# Side-chain replacements in an antibody Fv against 4-hydroxy-4-methyl-2-oxoglutarate aldolase

Target, 4-hydroxy-4-methyl-2-oxoglutarate aldolase: MGSEKFPAPVADLCDANASLILTGELRILDPVFQPYGQCRSFSGRVVTMRVLEHNAGLRALLEAPGEGRVLLLDGGGSKRCALIGGTLAEVARRSGWAGAVVNGCVRDVDDVNGCAIGVRALASNPRKPGKRGATEMHVDVDVGGAVVRDGEWLYTDSDGIIVCDREIYG

Starting Fv, numbered sequentially along each chain: VH: EVQLVQSGAEVKKPGSSVKVSCKASGGTLSSSAVSWVRQAPGQGLEWMGGIIAIFGYTNYAQKFQGRVTITADESTSTAYMELSSLRSEDTAVYYCARSGLLEGYLESWGQGTLVTVSS VL: NFMLTQPHSVSESPGKTVTISCTRSSGPISSRNRYWYQQRPGSAPTTVIYRGDKLASGVPDRFSGSIDSSSNSASLTISGLKTEDEADYYCQSYDSSTSNWVFGGGTKLTVL

Co-folded model of the target and the binder:
Amino acid sequence: MGSEKFPAPVADLCDANASLILTGELRILDPVFQPYGQCRSFSGRVVTMRVLEHNAGLRALLEAPGEGRVLLLDGGGSKRCALIGGTLAEVARRSGWAGAVVNGCVRDVDDVNGCAIGVRALASNPRKPGKRGATEMHVDVDVGGAVVRDGEWLYTDSDGIIVCDREIYG
Amino acid sequence: EVQLVQSGAEVKKPGSSVKVSCKASGGTLSSSAVSWVRQAPGQGLEWMGGIIAIFGYTNYAQKFQGRVTITADESTSTAYMELSSLRSEDTAVYYCARSGLLEGYLESWGQGTLVTVSS
Amino acid sequence: NFMLTQPHSVSESPGKTVTISCTRSSGPISSRNRYWYQQRPGSAPTTVIYRGDKLASGVPDRFSGSIDSSSNSASLTISGLKTEDEADYYCQSYDSSTSNWVFGGGTKLTVL
Repeated sequence: MGSEKFPAPVADLCDANASLILTGELRILDPVFQPYGQCRSFSGRVVTMRVLEHNAGLRALLEAPGEGRVLLLDGGGSKRCALIGGTLAEVARRSGWAGAVVNGCVRDVDDVNGCAIGVRALASNPRKPGKRGATEMHVDVDVGGAVVRDGEWLYTDSDGIIVCDREIYG
Repeated sequence: EVQLVQSGAEVKKPGSSVKVSCKASGGTLSSSAVSWVRQAPGQGLEWMGGIIAIFGYTNYAQKFQGRVTITADESTSTAYMELSSLRSEDTAVYYCARSGLLEGYLESWGQGTLVTVSS
Repeated sequence: NFMLTQPHSVSESPGKTVTISCTRSSGPISSRNRYWYQQRPGSAPTTVIYRGDKLASGVPDRFSGSIDSSSNSASLTISGLKTEDEADYYCQSYDSSTSNWVFGGGTKLTVL
């Protein structure tokens, strides 16, 4: 009784909710993200976080109960270092996060791909992040050609990533 | 439930500094964002700045840049706001407020600290 | 940057519905970057609405938040008005261009 199948394929969600695309409530992110982790599809309510080339406090954030949420980690699109590696992917899995979408890079890709969680990122980079810097939580972020807002719903599979101002069904 | 208790009222002379404390109980500041907001007599709310201690991040309103310093001591679960070069228009009630990192809103507010700047 | 403008005061009778507006001076009003606070006389503020339309813990569902894109404004609506709702109400929004939080000037609600 407590388990459910994943939502419909992202393509089917787009077809069934085409009117929301026209209103701008449903947005399709630019196809710039690569899949990482064992979960090729995931969905949930978004928690937004914006940083530049650091991940200070990210472990403590991910150790909080994820409750099936998706972290949208906006690194400003920087590819100069990674923001998440194998250790943080495992923390997120253990704490009940559905996954993460990273506007930036990941590292420890073999370890991340061995973890039962979903991660999307622009690329991999072996350089570790800084440990201090400006951080904004729960702010609107401009990622993948769209403004994504804290508390919106995100859906992703092999076809892409979509975000909607409300929960949608296929 | 996290409670915030602020230091007591202060009377200051122009040109001096004040440091207001904000102590959390029932939780920690290490997983919190703390904001400082002031209210002059008969006026509205004004954001001064904030700190997210575990990110090592402080942010100050442009109006107060150069006069305000916000810090936190995680071992005592206390945040501080220091305002220097006080003027009579700095007379106000100063509030601290706290949000958990995942909650997205100011869940707890301190009782306020009246700072009076008079010659 | 932008300013948020609220009426100075509004009044309404118990049991009725009141709406308090908050108009953004420049740039479009955001569906989620909108917050409302209540401050009773002599008390610290408390959060009522966050992320546009979400109720803070313990806030009754007769409070709601909405927007009107044509007037570039946010609204706080209080239905079934009670005498304990008499307070000052402030809207707030984050200005990403300055990294500042901006408060509206506040609205005194009188329940007659």

All structures and effects on binding described here are computed predictions, not measurements.

## VL R32S

VL R32S lowers predicted affinity relative to the starting Fv, which remains the working design. VL Arg32, in CDR-L1, lies against target Arg149 and engages target Asp165 through a salt bridge and a hydrogen bond to its backbone. With serine, the Fv has no reliably modelled position on the target. The reach and charge of arginine appear to outweigh any repulsion from nearby target Arg45.

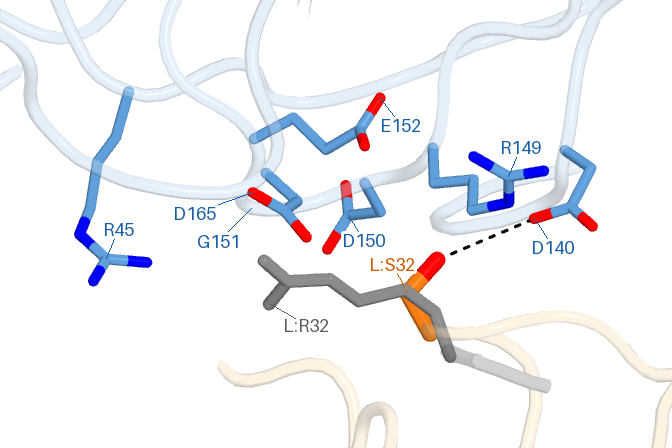
VL R32S near target Arg45, Arg149 and Asp165, with the old side chain in gray, the new one in orange and target residues in blue. Each close-up shows one of several predicted models, with close polar atoms joined by dashes; the text counts only contacts that most of the models share.

## VH F55Y

After VH F55Y, the Fv is expected to show a large loss in affinity. VH Phe55, in CDR-H2, rests on a mostly nonpolar patch formed by target Met49, Ala56, Gly57, Thr135 and Met137. Tyrosine adds only a hydroxyl, yet the mutant cannot be placed with confidence. Burying a polar group without a hydrogen-bond partner is a plausible cost, and phenylalanine stays.

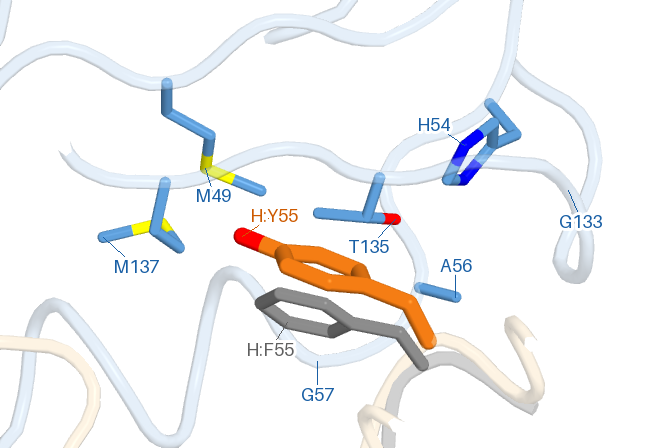
VH F55Y laid onto the earlier design's pose, near target Met49, Gly57, Thr135 and Met137.

## VH G104T

The VH G104T form is predicted to grip the target far more tightly and becomes the working design. VH Gly104, in CDR-H3, only grazes target His138, whereas threonine presses against it.

The Fv also shifts on the target. VH Ile52 gains contact with target Met137, VH Phe55 reaches target Leu61, and VH Tyr57 trades target Ala134 for Glu136. VL Arg32 loses its hydrogen bond to the backbone of target Asp165, and VL Arg51 its salt bridge to target Asp150. Better packing seems to more than repay these polar losses, perhaps helped by a branched residue restraining a loop that glycine leaves flexible.

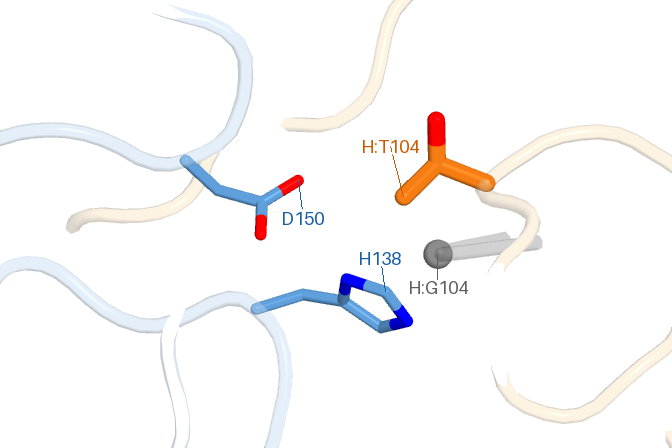
VH G104T with target His138 and Asp150.

## VH V34I

Set against the working design, VH V34I is superior in computed binding and is carried forward alongside VH G104T. Neither valine nor isoleucine at this CDR-H1 position keeps a steady contact with the target, so the contacts do not explain the gain. The extra carbon may improve packing within VH beneath the binding loops.

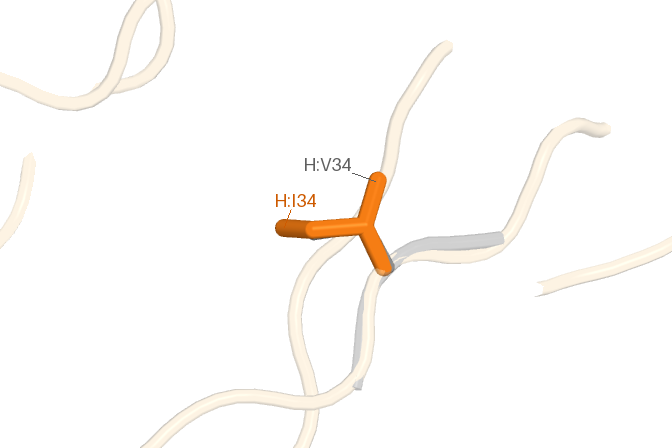
VH V34I, with no target residue close enough to be drawn.

## VH Y57V

Predicted affinity for VH Y57V is essentially unaltered, and the working design keeps tyrosine. VH Tyr57, in CDR-H2, spans target Thr135, Glu136 and Met137, of which valine merely brushes the first. Meanwhile VL Arg32 gains contacts with target Gly151 and Glu152. Either these compensate, or the ring contributes less than its footprint suggests.

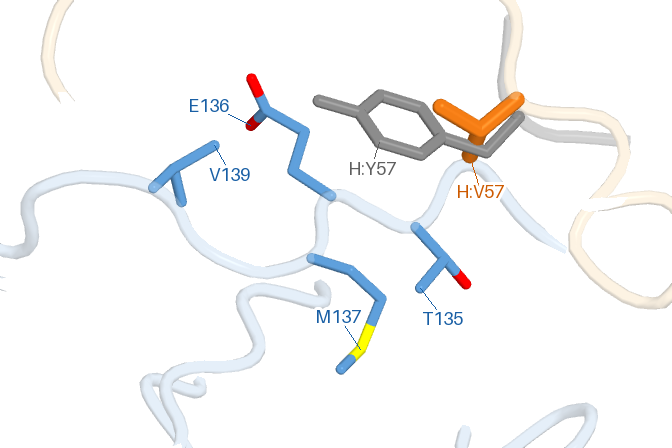
VH Y57V with target Thr135, Glu136, Met137 and Val139.

## VL S97N

VL S97N brings a large predicted loss in affinity and is set aside. Serine and asparagine at this CDR-L3 position both make only glancing contact with target Asp140. The differences lie in VH, where Leu101 gains target Ala60, but Ile52, Phe55 and Tyr57 lose target Met137, Leu61 and Glu136, respectively. The local contacts offer no explanation, although the bulkier amide may disturb the seating of CDR-H2 indirectly.

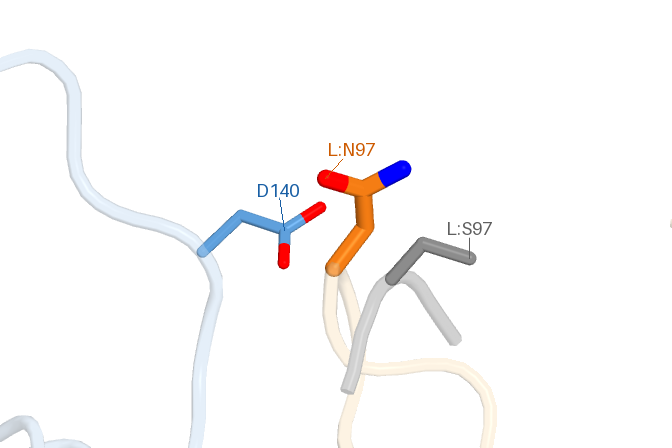
VL S97N with target Asp140.

## VH E103M

The VH E103M mutant is modelled as holding the target far less tightly, so glutamate stays. VH Glu103, in CDR-H3, forms a salt bridge with target Arg69 despite lying near the like charge of target Glu67. Methionine has comparable length but no charge, and yields no dependable model of the complex. The ion pair is probably worth more than relief from the repulsion.

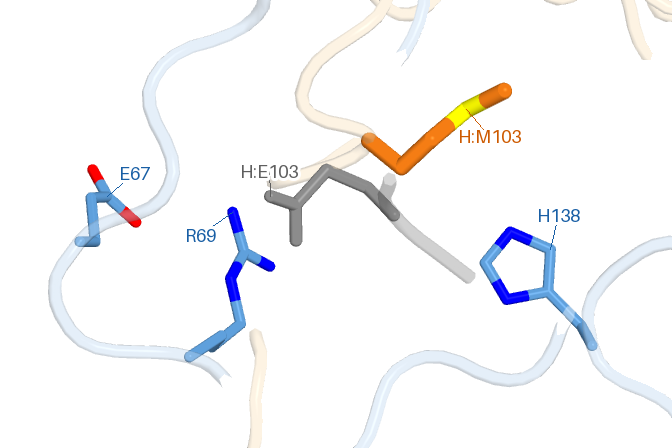
VH E103M laid onto the earlier design's pose, with target Glu67, Arg69 and His138.

## VL S96L

Compared with the working design, VL S96L is far inferior in predicted binding and is not kept. VL Ser96, in CDR-L3, sits against target Val139 and hydrogen-bonds to target Asp140, with which it also pairs backbone to backbone. With leucine, the binding arrangement becomes uncertain. Backbone pairing demands a close approach, which a bulky side chain could obstruct, and leucine also lacks serine's hydroxyl.

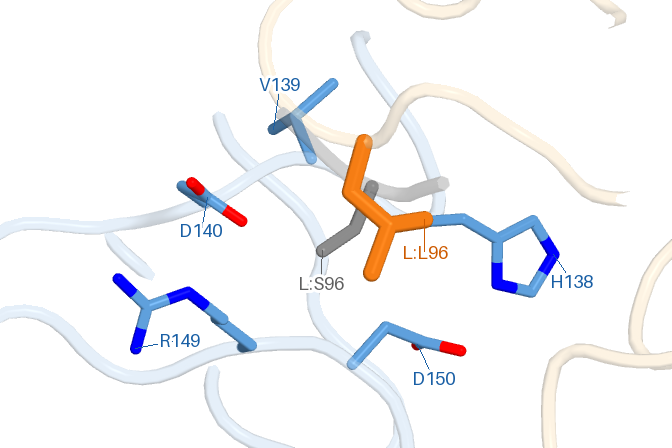
VL S96L with target His138, Val139, Asp140, Arg149 and Asp150.

## VH L102D

Computed affinity for VH L102D is severely compromised, and leucine is retained. VH Leu102, in CDR-H3, nestles among target Leu61, Ala64, Arg69 and Trp97, and its backbone hydrogen-bonds to that arginine. Aspartate keeps the bond and adds a salt bridge to the same residue, but gives up target Leu61 and Trp97. VH Phe55 also loses target Met49 and Leu61, and VH Tyr57 loses target Met137. The new ion pair apparently cannot pay for the lost hydrophobic packing and for stripping water from a carboxylate.

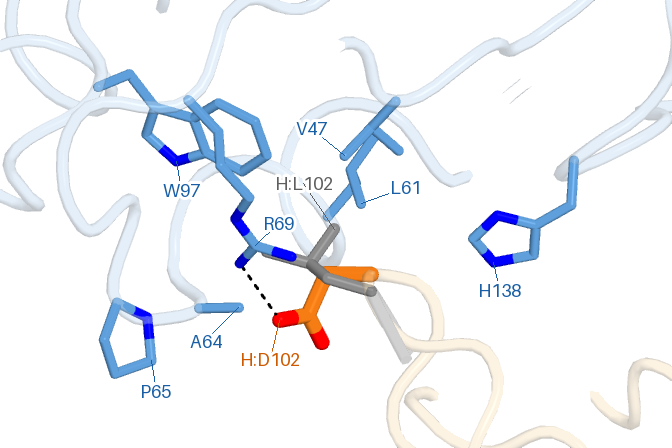
VH L102D among target Leu61, Ala64, Arg69 and Trp97.

## VH L101F

After VH L101F, predicted affinity falls far below that of the working design, which is unchanged. VH Leu101, in CDR-H3, touches target Leu61 while its backbone hydrogen-bonds to target His138. Phenylalanine makes no lasting target contact, the Fv moves, and VH Phe55 loses target Met49. Hydrophobicity alone seems insufficient here, since a broad, rigid ring may not fit where leucine does.

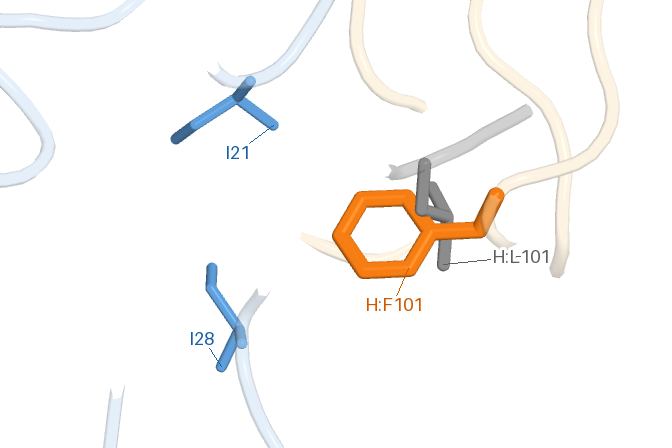
VH L101F with the old binder laid onto the new pose, showing target Ile21 and Ile28.

## VH L101H

The VH L101H form is expected to grip the target much more weakly and is not adopted. Where leucine engages target Leu61 and His138, histidine leaves the Fv without a trustworthy placement. Its polarity may count against it, but both rings tried here fare poorly, which suggests a preference for leucine's aliphatic shape.

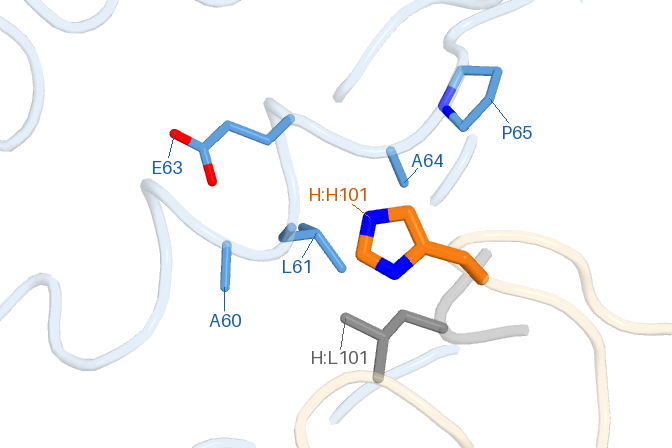
VH L101H laid onto the earlier design's pose, near target Ala60, Leu61 and Ala64.

## VL Y94N

Beside the working design, VL Y94N is inferior in modelled binding, so tyrosine stays. VL Tyr94, in CDR-L3, leans on target His138 and hydrogen-bonds to its backbone. Asparagine scarcely reaches that residue. Its amide can form hydrogen bonds, but it is probably too short to supply this one or to replace the ring's surface.

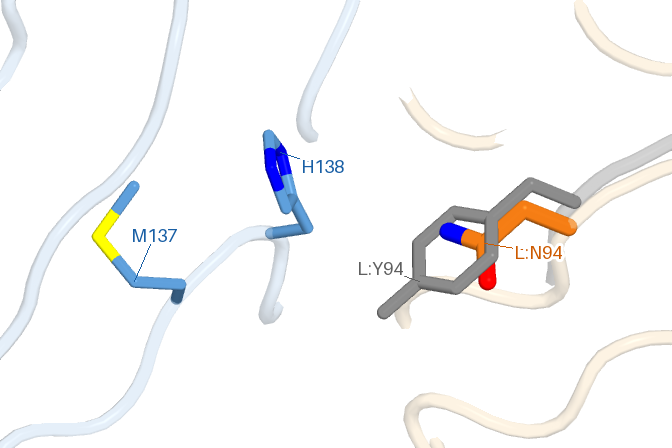
VL Y94N with target Met137 and His138.

## VH F55N

Predicted affinity for VH F55N is greatly reduced, and the replacement is dropped. In the working design, VH Phe55 covers target Met49, Gly57, Leu61, Thr135 and Met137. The small, polar asparagine gives no convincing bound arrangement. Together with the tyrosine mutant, this suggests that the patch prefers a large, wholly nonpolar side chain.

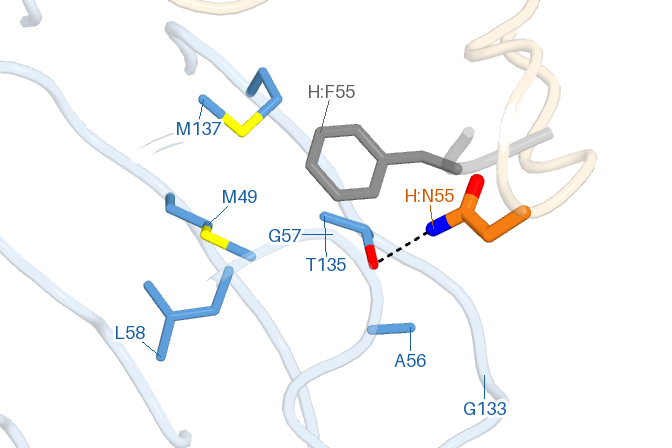
VH F55N near target Met49, Gly57, Thr135 and Met137.

## VL R34I

With VL R34I, the Fv shows a computed loss in affinity, and arginine remains. Neither residue at this CDR-L1 position contacts the target consistently. Elsewhere, VH Phe55 gains a backbone-to-backbone hydrogen bond with target Thr135 and VH Leu101 reaches target Ala60, while VH Phe55 and Tyr57 lose target Met49 and Met137, respectively. These mixed changes give no clear cause, and the effect is presumably indirect.

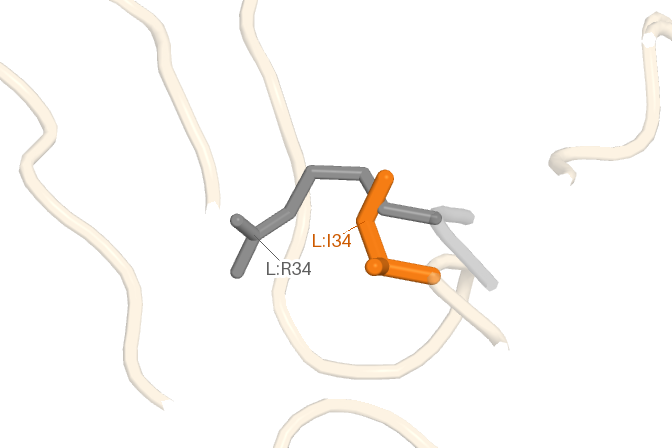
VL R34I, with no target residue close enough to be drawn.

## VH I52Y

The VH I52Y mutant is predicted to hold the target far more tightly and becomes the working design. VH Ile52, in CDR-H2, contacts only target Met137. Tyrosine keeps that contact and extends to target His138, while VH Ile54 settles against target Gly57. The larger ring plausibly completes the packing around the histidine, which VH Leu101, VH Thr104 and VL Tyr94 already engage.

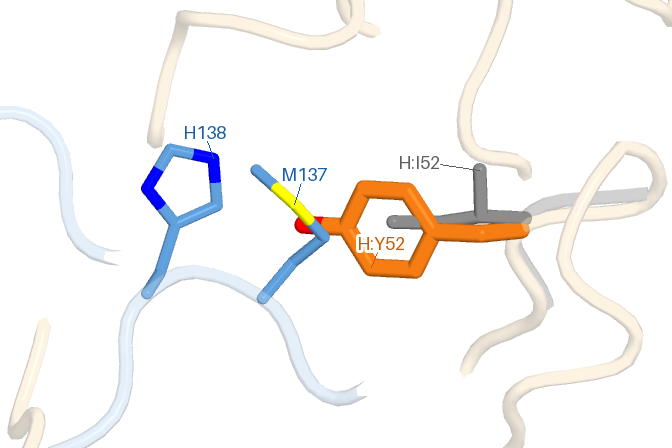
VH I52Y with target Met137 and His138.

## VH I54T

Set against this working design, VH I54T is inferior in predicted binding and is not carried forward. VH Ile54, in CDR-H2, lies on target Gly57. Threonine only skims it, and neighbouring VH Phe55 loses target Met49. Both side chains are beta-branched, so the difference likely reflects isoleucine's greater length and nonpolar surface.

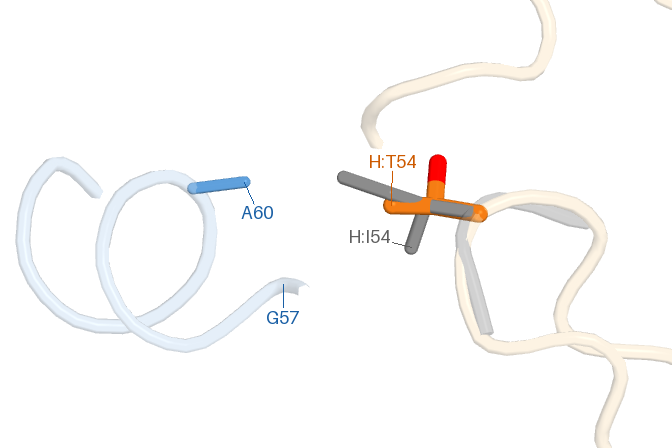
VH I54T with target Gly57 and Ala60.

## The design carrying VH V34I+I52Y+G104T

The best design of the series combines VH V34I+I52Y+G104T with an unchanged VL. Its predicted binding is far better than that of the starting Fv, and its interface is modelled with confidence.

Its sequence: VH: EVQLVQSGAEVKKPGSSVKVSCKASGGTLSSSAISWVRQAPGQGLEWMGGIYAIFGYTNYAQKFQGRVTITADESTSTAYMELSSLRSEDTAVYYCARSGLLETYLESWGQGTLVTVSS VL: NFMLTQPHSVSESPGKTVTISCTRSSGPISSRNRYWYQQRPGSAPTTVIYRGDKLASGVPDRFSGSIDSSSNSASLTISGLKTEDEADYYCQSYDSSTSNWVFGGGTKLTVL

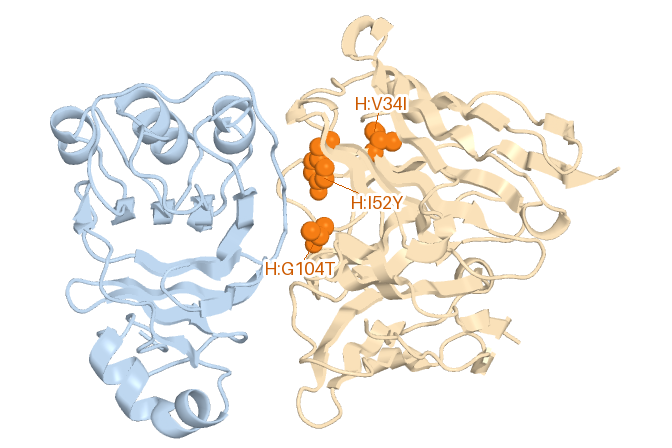
The whole final complex, with the target in pale blue, the binder in pale orange and the side chains that differ from the start as orange spheres.

## What this target wants from a binder

The predictions favor a closely fitted hydrophobic centre built from CDR-H2 and CDR-H3. VH Phe55 supplies a nonpolar ring for target Met49, Leu61 and Met137, and VH Ile54 covers target Gly57. Leucines at VH 101 and 102 meet target Leu61, with the latter also reaching target Trp97. Around target His138, the preferred side chains are large enough to make firm contact: tyrosine at VH 52 and VL 94, and threonine at VH 104.

Among polar residues, the predictions favor an acid at VH 103 opposite target Arg69 and a small serine at VL 96 beside target Asp140. Arginine is preferred to serine at VL 32 in the starting Fv, although its partners change in later models. VH Ile34, VL Arg34 and VL Ser97 are favored despite little or no direct contact, whereas VH 57 tolerates valine despite tyrosine's broad footprint.

The changes to avoid, by these predictions, are polar or charged groups at VH 54, 55 and 102, rings at VH 101, loss of the charge at VH 103, a short side chain at VL 94, and added bulk at VL 96 and 97.